# Substitutions in a nanobody directed at an Imm63 family immunity protein

The starting design is a 113-residue nanobody modelled with all three CDR loops against an Imm63 family immunity protein from Acinetobacter, or possibly one domain of it. Every structure and every effect on binding described here comes from computation, not measurement.

Target sequence: MHENKYWYISEERGEVFFEKTTKDFEELLYWIMDNFISSYSFEFELKNRTRGQDSRRLAFSKQIELFGLISDQWKVKKENEIKKVLETAPFRDV

Starting design: QVQLQESGGGLVQAGGSLRLSCAASGNSRSLIYMGWYRQAPGKEREFVAAILTSGSTGYADSVKGRFTISRDNAKNTVYLQMNSLKPEDTAVYYCASYAGAYWGQGTQVTVSS

Co-folded model of the target and the binder:
């Protein structure tokens, strides 16, 4: 008997790029929304680019803002994810 | 977590062309925003071009009309077609993902007069 799981699959040109599974529907929704919000936030940065600034400053700020419109819990979750990214890849204004 | 490998650099005469490639691996979110930066000797690293998985692009003013960024999402590979090269384009070109969170080792482009 198979365990009930939700699947989130990234597929590009007919090939699976990666997949994630979870038993938690809220976590699946987070991953789906994260894909849209990340894409939107980098589109926003690309159209509003500030010279000499790390692109992630604007894009991460927008991601936090948008998740905050949905859920305080998701906002905090995204903030923690960003903090981890910055620990290994600090901002570099260029 | 993210691996980036540049290729295609070299020596070219002014007015010539080169095509850089960057093969990438990593989670899809880290690869949404990929691009090229360059650093000339004694200068700070500067933005050149970026491309999203959607196909949307952005360019530095100094390269608009001469450089074209493209990507093959199936191969996770990003290309920089550099035309009408000038000596001022001489630099180490770095592939970057996630808007500069991850970098390759760089590839040298030298444009001679």
């Amino acid at each position: 008997m198979h365990e009930n799981k939700y699947w989130y699959i990234s597929e590009e040109r007919g090939e699976v790029f990666f997949e994630k599974t979870t038993k938690d529907f809220e976590e699946l929704l987070y991953w789906i929304m994260d894909n849209f919000i990340s894409s939107y936030s980098f589109e926003f940065e690309l159209k509003n680019r500030t010279r000499g600034q790390d692109s992630r400053r604007l894009a991460f700020s927008k991601q936090i803002e948008l998740f905050g419109l949905i859920s305080d819990q998701w906002k905090v979750k995204k903030e923690n994810e960003i903090k981890k990214v910055l620990e290994t890849a600090p901002f570099r204004d260029v | 977590q993210v691996q980036l490998q540049e290729s295609g650099g070299g020596l070219v005469q002014a007015g010539g062309s080169l095509r850089l490639s960057c093969a990438a691996s990593g989670n899809s979110r880290s690869l949404i925003y990929m691009g090229w930066y360059r650093q000339a000797p004694g200068k700070e690293r500067e933005f050149v071009a970026a491309i999203l998985t959607s196909g949307s692009t952005g360019y530095a003013d100094s390269v608009k009309g001469r450089f074209t960024i493209s990507r093959d999402n199936a191969k996770n590979t990003v290309y920089l077609q550099m035309n009408s090269l000038k000596p001022e384009d001489t630099a180490v070109y770095y592939c970057a993902s996630y808007a500069g969170a991850y970098w390759g080792q760089g590839t040298q482009v030298t444009v001679s007069s």

Numbering runs sequentially along each chain and follows no antibody scheme. The binder's Y33, L52, Y98 and A99 gather around F42 on a target helix. In CDR2, S54 and S56 hydrogen-bond to the target's E43. CDR1 lies against target F17 and F18, and its R29 forms a salt bridge with target D34. CDR3 reaches target R56, F60 and V85, while the framework meets target R49 and V94. Each mutant is made from, and compared with, the best design so far, called the parent sequence.

1. N27K/S54P replaces an asparagine that grazes target F17 and a serine bonded to target E43. Predicted affinity decreases, and the mutant cannot be placed reliably on the target. Proline lacks the hydroxyl needed for that bond, a plausible cost, although the two substitutions are not tested separately.

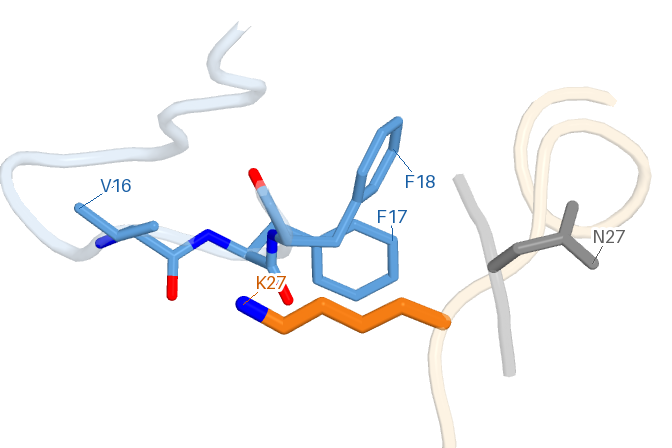
N27K overlaid on the parent's pose near target V16, F17 and F18, with the old side chain gray, the new one orange and target residues blue. Each close-up shows one of several predicted models, with close polar atoms joined by dashes; a bond that most other predictions lack is treated as absent in the text.

2. A101S adds a hydroxyl to a CDR3 residue resting against target R56. The change is strongly favored by the calculation and enters the parent sequence. S101 hydrogen-bonds to R56, suggesting that a small acceptor suits the guanidinium group better than a methyl does. More distant gains may contribute, including a bond from the binder's S28 backbone to target E19 and a salt bridge from its R29 to target E81.

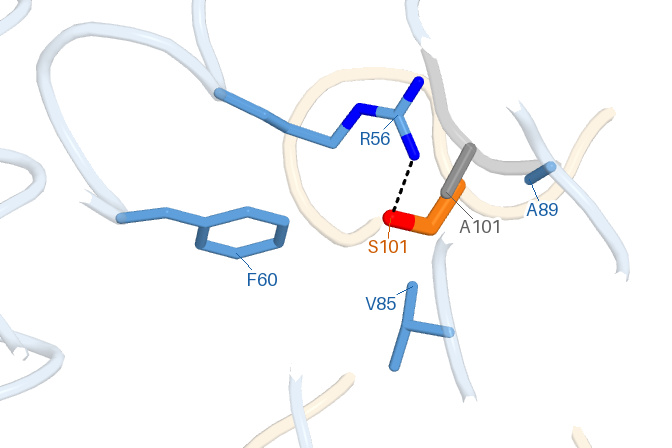
A101S beside target R56, F60, V85 and A89.

3. Y33M/S101W alters that serine along with a CDR1 tyrosine, which in the parent lies against target F42 and L46 and hydrogen-bonds to target R49 and S55. Computed binding goes down sharply. No dependable pose emerges, so the cause is uncertain. Both hydroxyls are lost, and tryptophan may be too bulky for the serine's place.

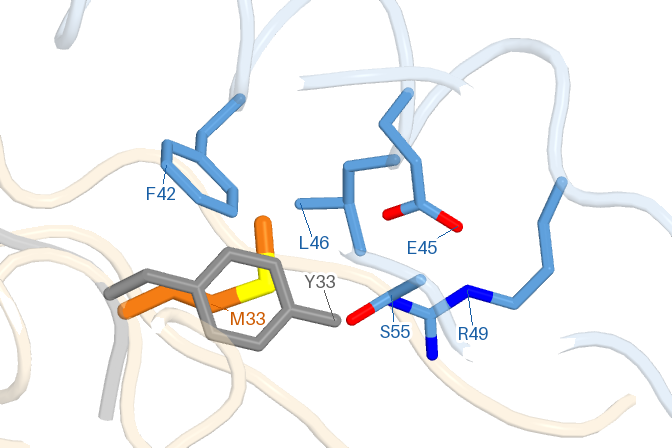
Y33M among target F42, E45, L46, R49 and S55.

4. Y33R changes the same tyrosine alone, with its ring on target F42 and L46 and its bonds to R49 and S55. Predicted affinity increases, and the substitution is kept. Arginine retains the F42 contact and the S55 bond while adding a salt bridge to target E45. That pairing appears to outweigh the nearby positive charge of target R49.

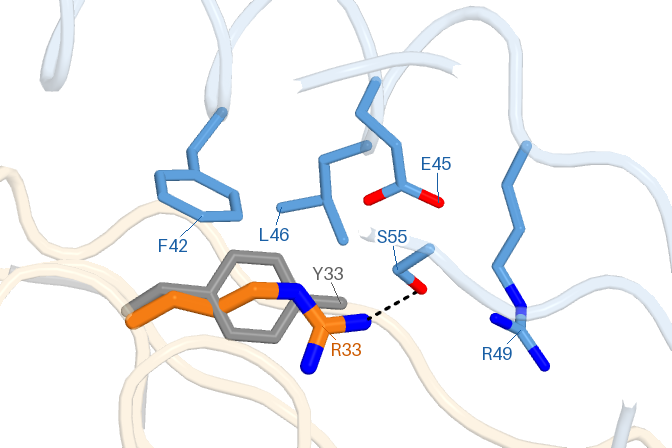
Y33R with target F42, E45, L46, R49 and S55.

5. S28Y/G100Y replaces a CDR1 serine, bonded through both side chain and backbone to target E19, and a CDR3 glycine that skims target R56 and A89. The pair is predicted to be highly deleterious. Y100 meets target V85, but Y28 loses the E19 bonds and makes only glancing contacts. The binder shifts, drawing its I32 away from target S38 and S39, perhaps to accommodate one or both rings.

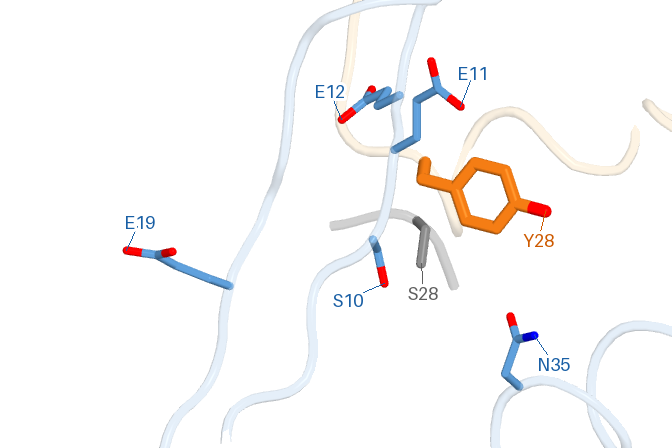
S28Y near target E12, E19 and N35.

6. S54Q lengthens a CDR2 side chain that hydrogen-bonds to target E43. It is strongly disfavored by the calculation. Glutamine only brushes target S39 and E43, and the bond disappears. Although an amide can also donate hydrogen bonds, the short serine probably holds its donor at a better distance from the carboxylate.

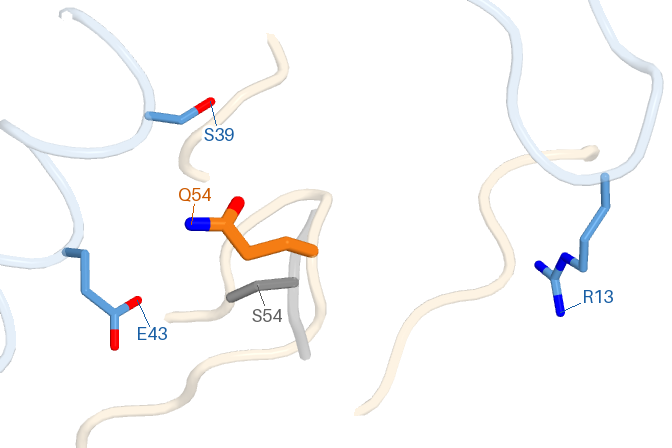
S54Q beside target R13, S39 and E43.

7. S28K/R29Y replaces the serine bonded to target E19 and an arginine that pairs with target D34 and E81, close to target K78. Predicted affinity decreases greatly. The calculation settles on no trustworthy pose, leaving the loss of these polar contacts as only a possible explanation.

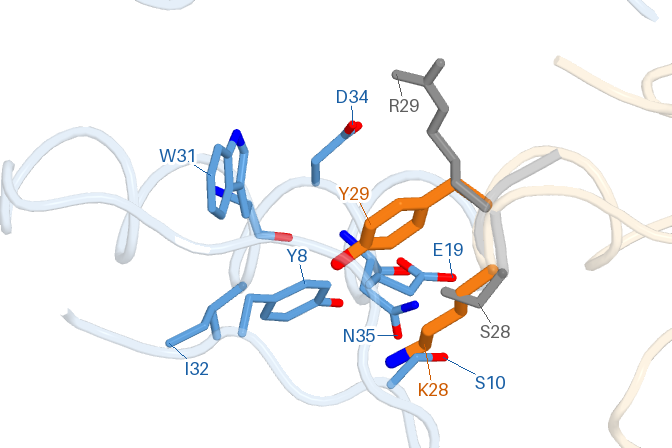
S28K/R29Y overlaid on the parent's pose near target E19, W31, D34 and N35.

8. R29T/Y98T puts threonine in place of that salt-bridging arginine and of a CDR3 tyrosine lying against target F42 and F60. Computed binding goes up, and both substitutions pass into the parent sequence. T98 still touches both phenylalanines, whereas T29 gives up the salt bridges and only skirts target D34 and N35. Relief of repulsion from target K78 may help, but the contacts do not readily explain the gain, and neither substitution can be credited alone.

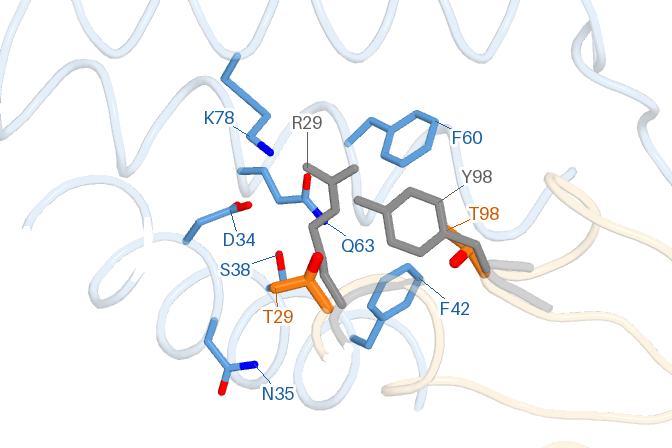
R29T/Y98T with target D34, N35, F42, F60 and K78.

9. T98Y/S101R restores tyrosine where threonine touches target F42 and F60, and replaces the serine bonded to target R56. The combination is predicted to be beneficial and becomes the parent sequence. In a shifted pose, Y98 rests on target F42 and V85 and hydrogen-bonds to target S38, Q63 and K78. R101 lies along target K84 and V85 despite sharing the lysine's charge. The binder's T29 also gains a bond to target N35, and its E44 a salt bridge to target R92. The new seating seems to make better use of the tyrosine hydroxyl, though the gain belongs to the pair.

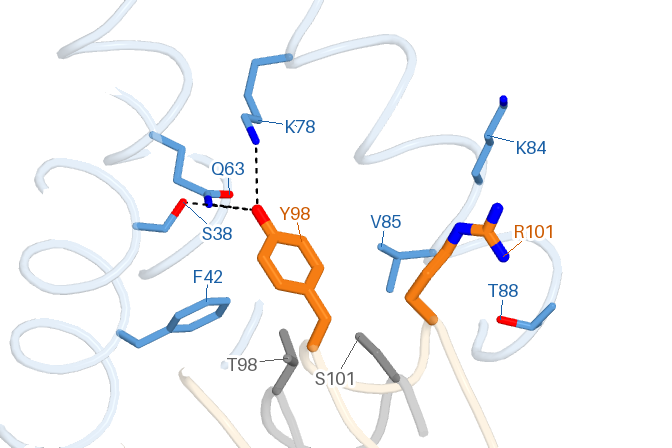
T98Y/S101R among target S38, F42, Q63, K78, K84 and V85.

10. R33Y returns the original residue to the position where arginine touches target F42 and pairs with target E45. Computed binding goes down steeply. Tyrosine keeps only the F42 contact, and hydrogen bonds from other binder residues to target R49, Q63 and T88 are lost. Together with mutant 4, this points to the value of a positive charge opposite E45.

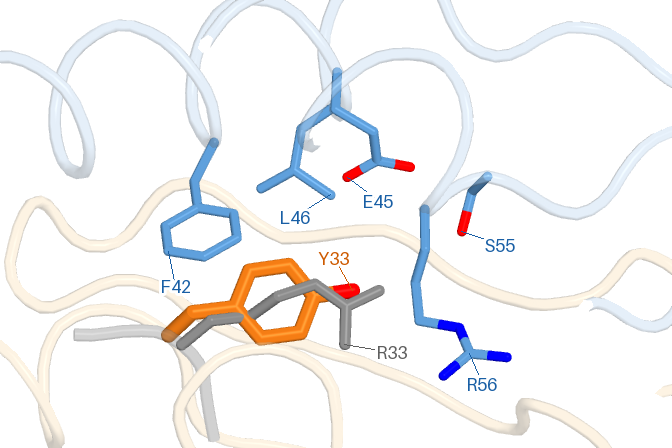
R33Y near target F42, E45, L46, S55 and R56.

11. G100Y places a ring on the glycine whose backbone now hydrogen-bonds to target T88. The mutant is heavily disfavored by the calculation, and its placement is uncertain. The loop may need glycine's flexibility or lack room for a side chain, either of which would also fit mutant 5.

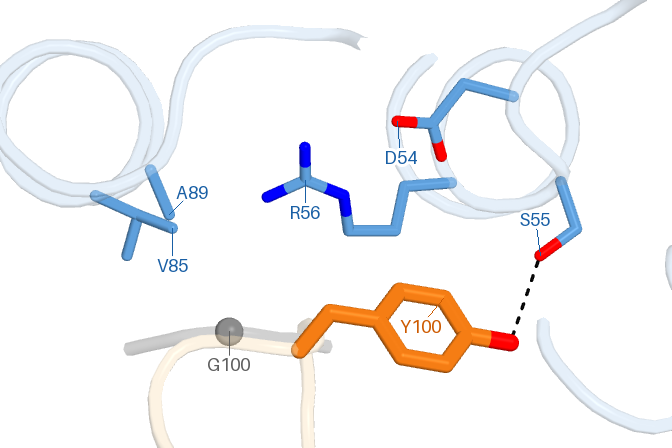
G100Y beside target R56, V85 and A89.

12. L31S/R101A replaces a CDR1 leucine with no persistent target contact and the arginine lying along target K84 and V85. Predicted affinity decreases markedly. S31 touches target F17, but A101 scarcely reaches V85, and the binder's T29 loses hold of target D34 and N35. Reduced packing at position 101 is one possible cause, and a role for L31 in shaping CDR1 is another.

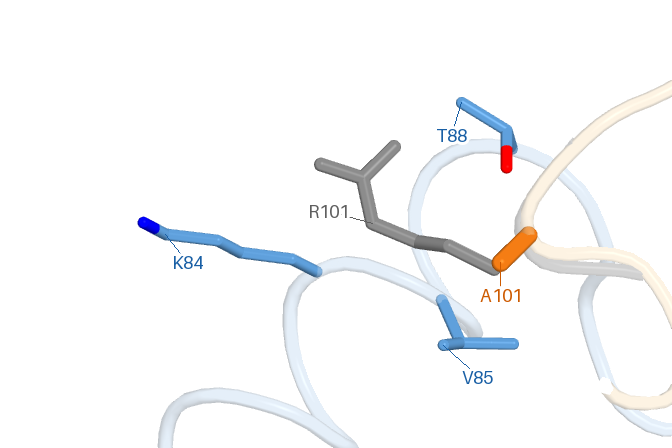
R101A with target K84, V85 and T88.

13. G100K gives a long, flexible side chain to the glycine bonded to target T88. It is predicted to be strongly deleterious. Lysine makes only marginal contact with target R56, V85 and A89, the T88 bond is lost, and the pose shifts at the expense of CDR1 contacts with target D34 and N35. Since tyrosine and lysine both fare badly, the difficulty probably lies in size or backbone geometry.

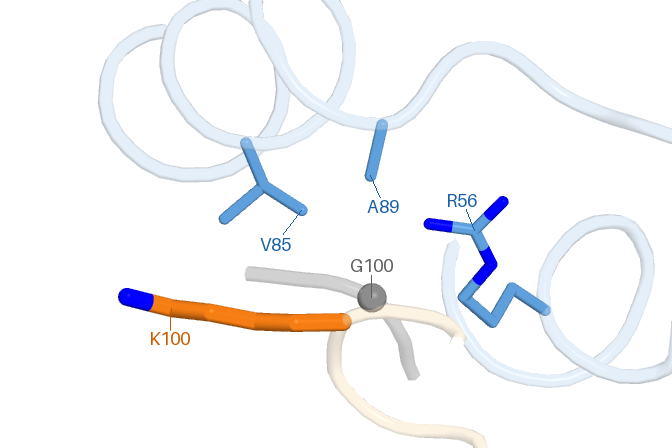
G100K near target R56, V85 and A89.

14. T29L puts a purely hydrophobic side chain where threonine rests on target D34 and hydrogen-bonds to target N35. Computed binding goes down by a wide margin. The binder adopts a different pose, in which leucine has no lasting partner. This polar patch presumably offers little to a larger residue with no hydroxyl.

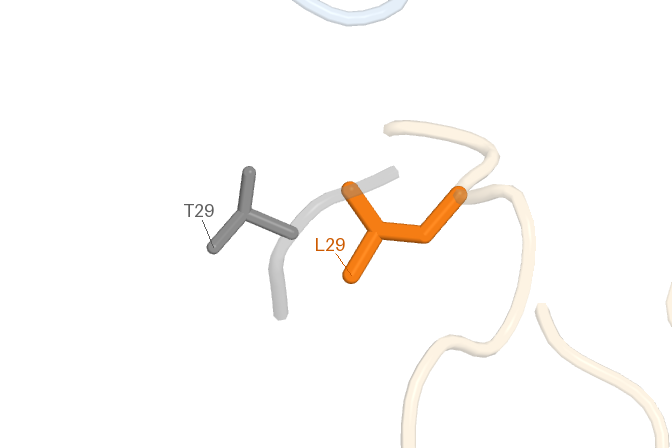
T29L with the parent overlaid on the mutant's pose and no target residue near enough to draw.

15. R101E reverses the charge of the residue lying against target K84 and V85. Predicted affinity decreases sharply. Glutamate keeps the V85 contact but forms no salt bridge with K84, and the binder shifts, with CDR1 trading target D34 and N35 for F18. Arginine's long side chain may therefore matter more for packing than its charge costs in repulsion.

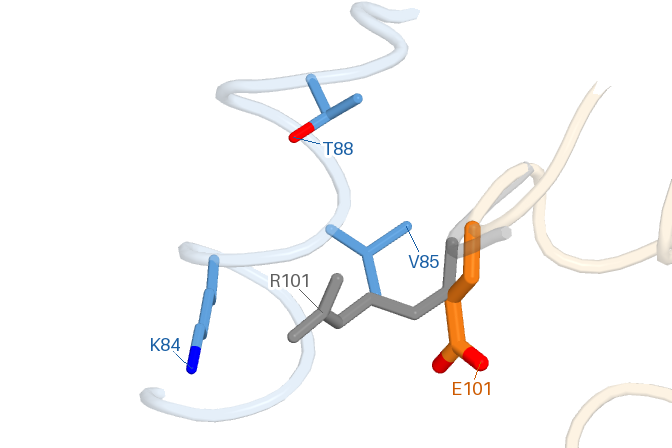
R101E beside target K84, V85 and T88.

16. I32H/T57F replaces a CDR1 isoleucine nestled against target N35, S38 and S39 and a CDR2 threonine just within reach of target L46. The pair is strongly disfavored by the calculation, which finds no reliable pose. Histidine may fit the helix face poorly, but the added phenylalanine could equally be responsible.

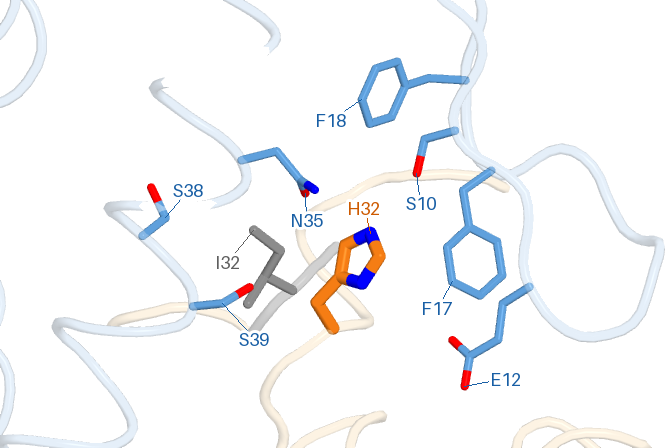
I32H among target F17, F18, N35, S38 and S39.

The best design overall is mutant 9, which carries T29, R33 and R101 in place of the starting R29, Y33 and A101. Its interface is modelled with confidence, and its predicted binding is far better than that of the starting design.

Final design: QVQLQESGGGLVQAGGSLRLSCAASGNSTSLIRMGWYRQAPGKEREFVAAILTSGSTGYADSVKGRFTISRDNAKNTVYLQMNSLKPEDTAVYYCASYAGRYWGQGTQVTVSS

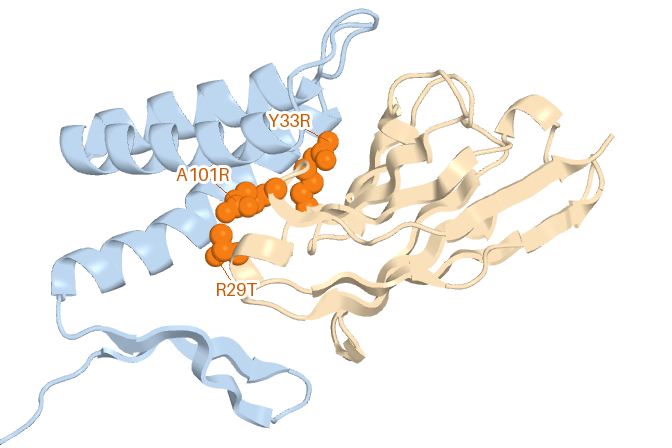
The final complex, with the target pale blue, the binder pale orange and the side chains of R29T/Y33R/A101R as orange spheres.

The predictions favor a binder that surrounds the target's F42, here with R33, L52, Y98 and A99, and satisfies the polar groups around it. The clearest preference is for arginine at binder position 33, where it both packs against F42 and pairs with target E45. Short hydroxyl side chains suit position 54, which joins S56 in bonding to target E43, and position 29, opposite target D34 and N35. The binder's I32 covers the adjoining helix face, though its contribution is not isolated.

In CDR3, the favored arrangement has tyrosine at 98 reaching target S38, Q63 and K78, glycine at 100 presenting its backbone to target T88, and a long arginine at 101 lying along target K84 and V85. The calculations argue against large side chains at 100, glutamine at 54, leucine at 29 and a return to tyrosine at 33. They also disfavor glutamate at 101, even though it would seem to complement the target's neighboring lysine.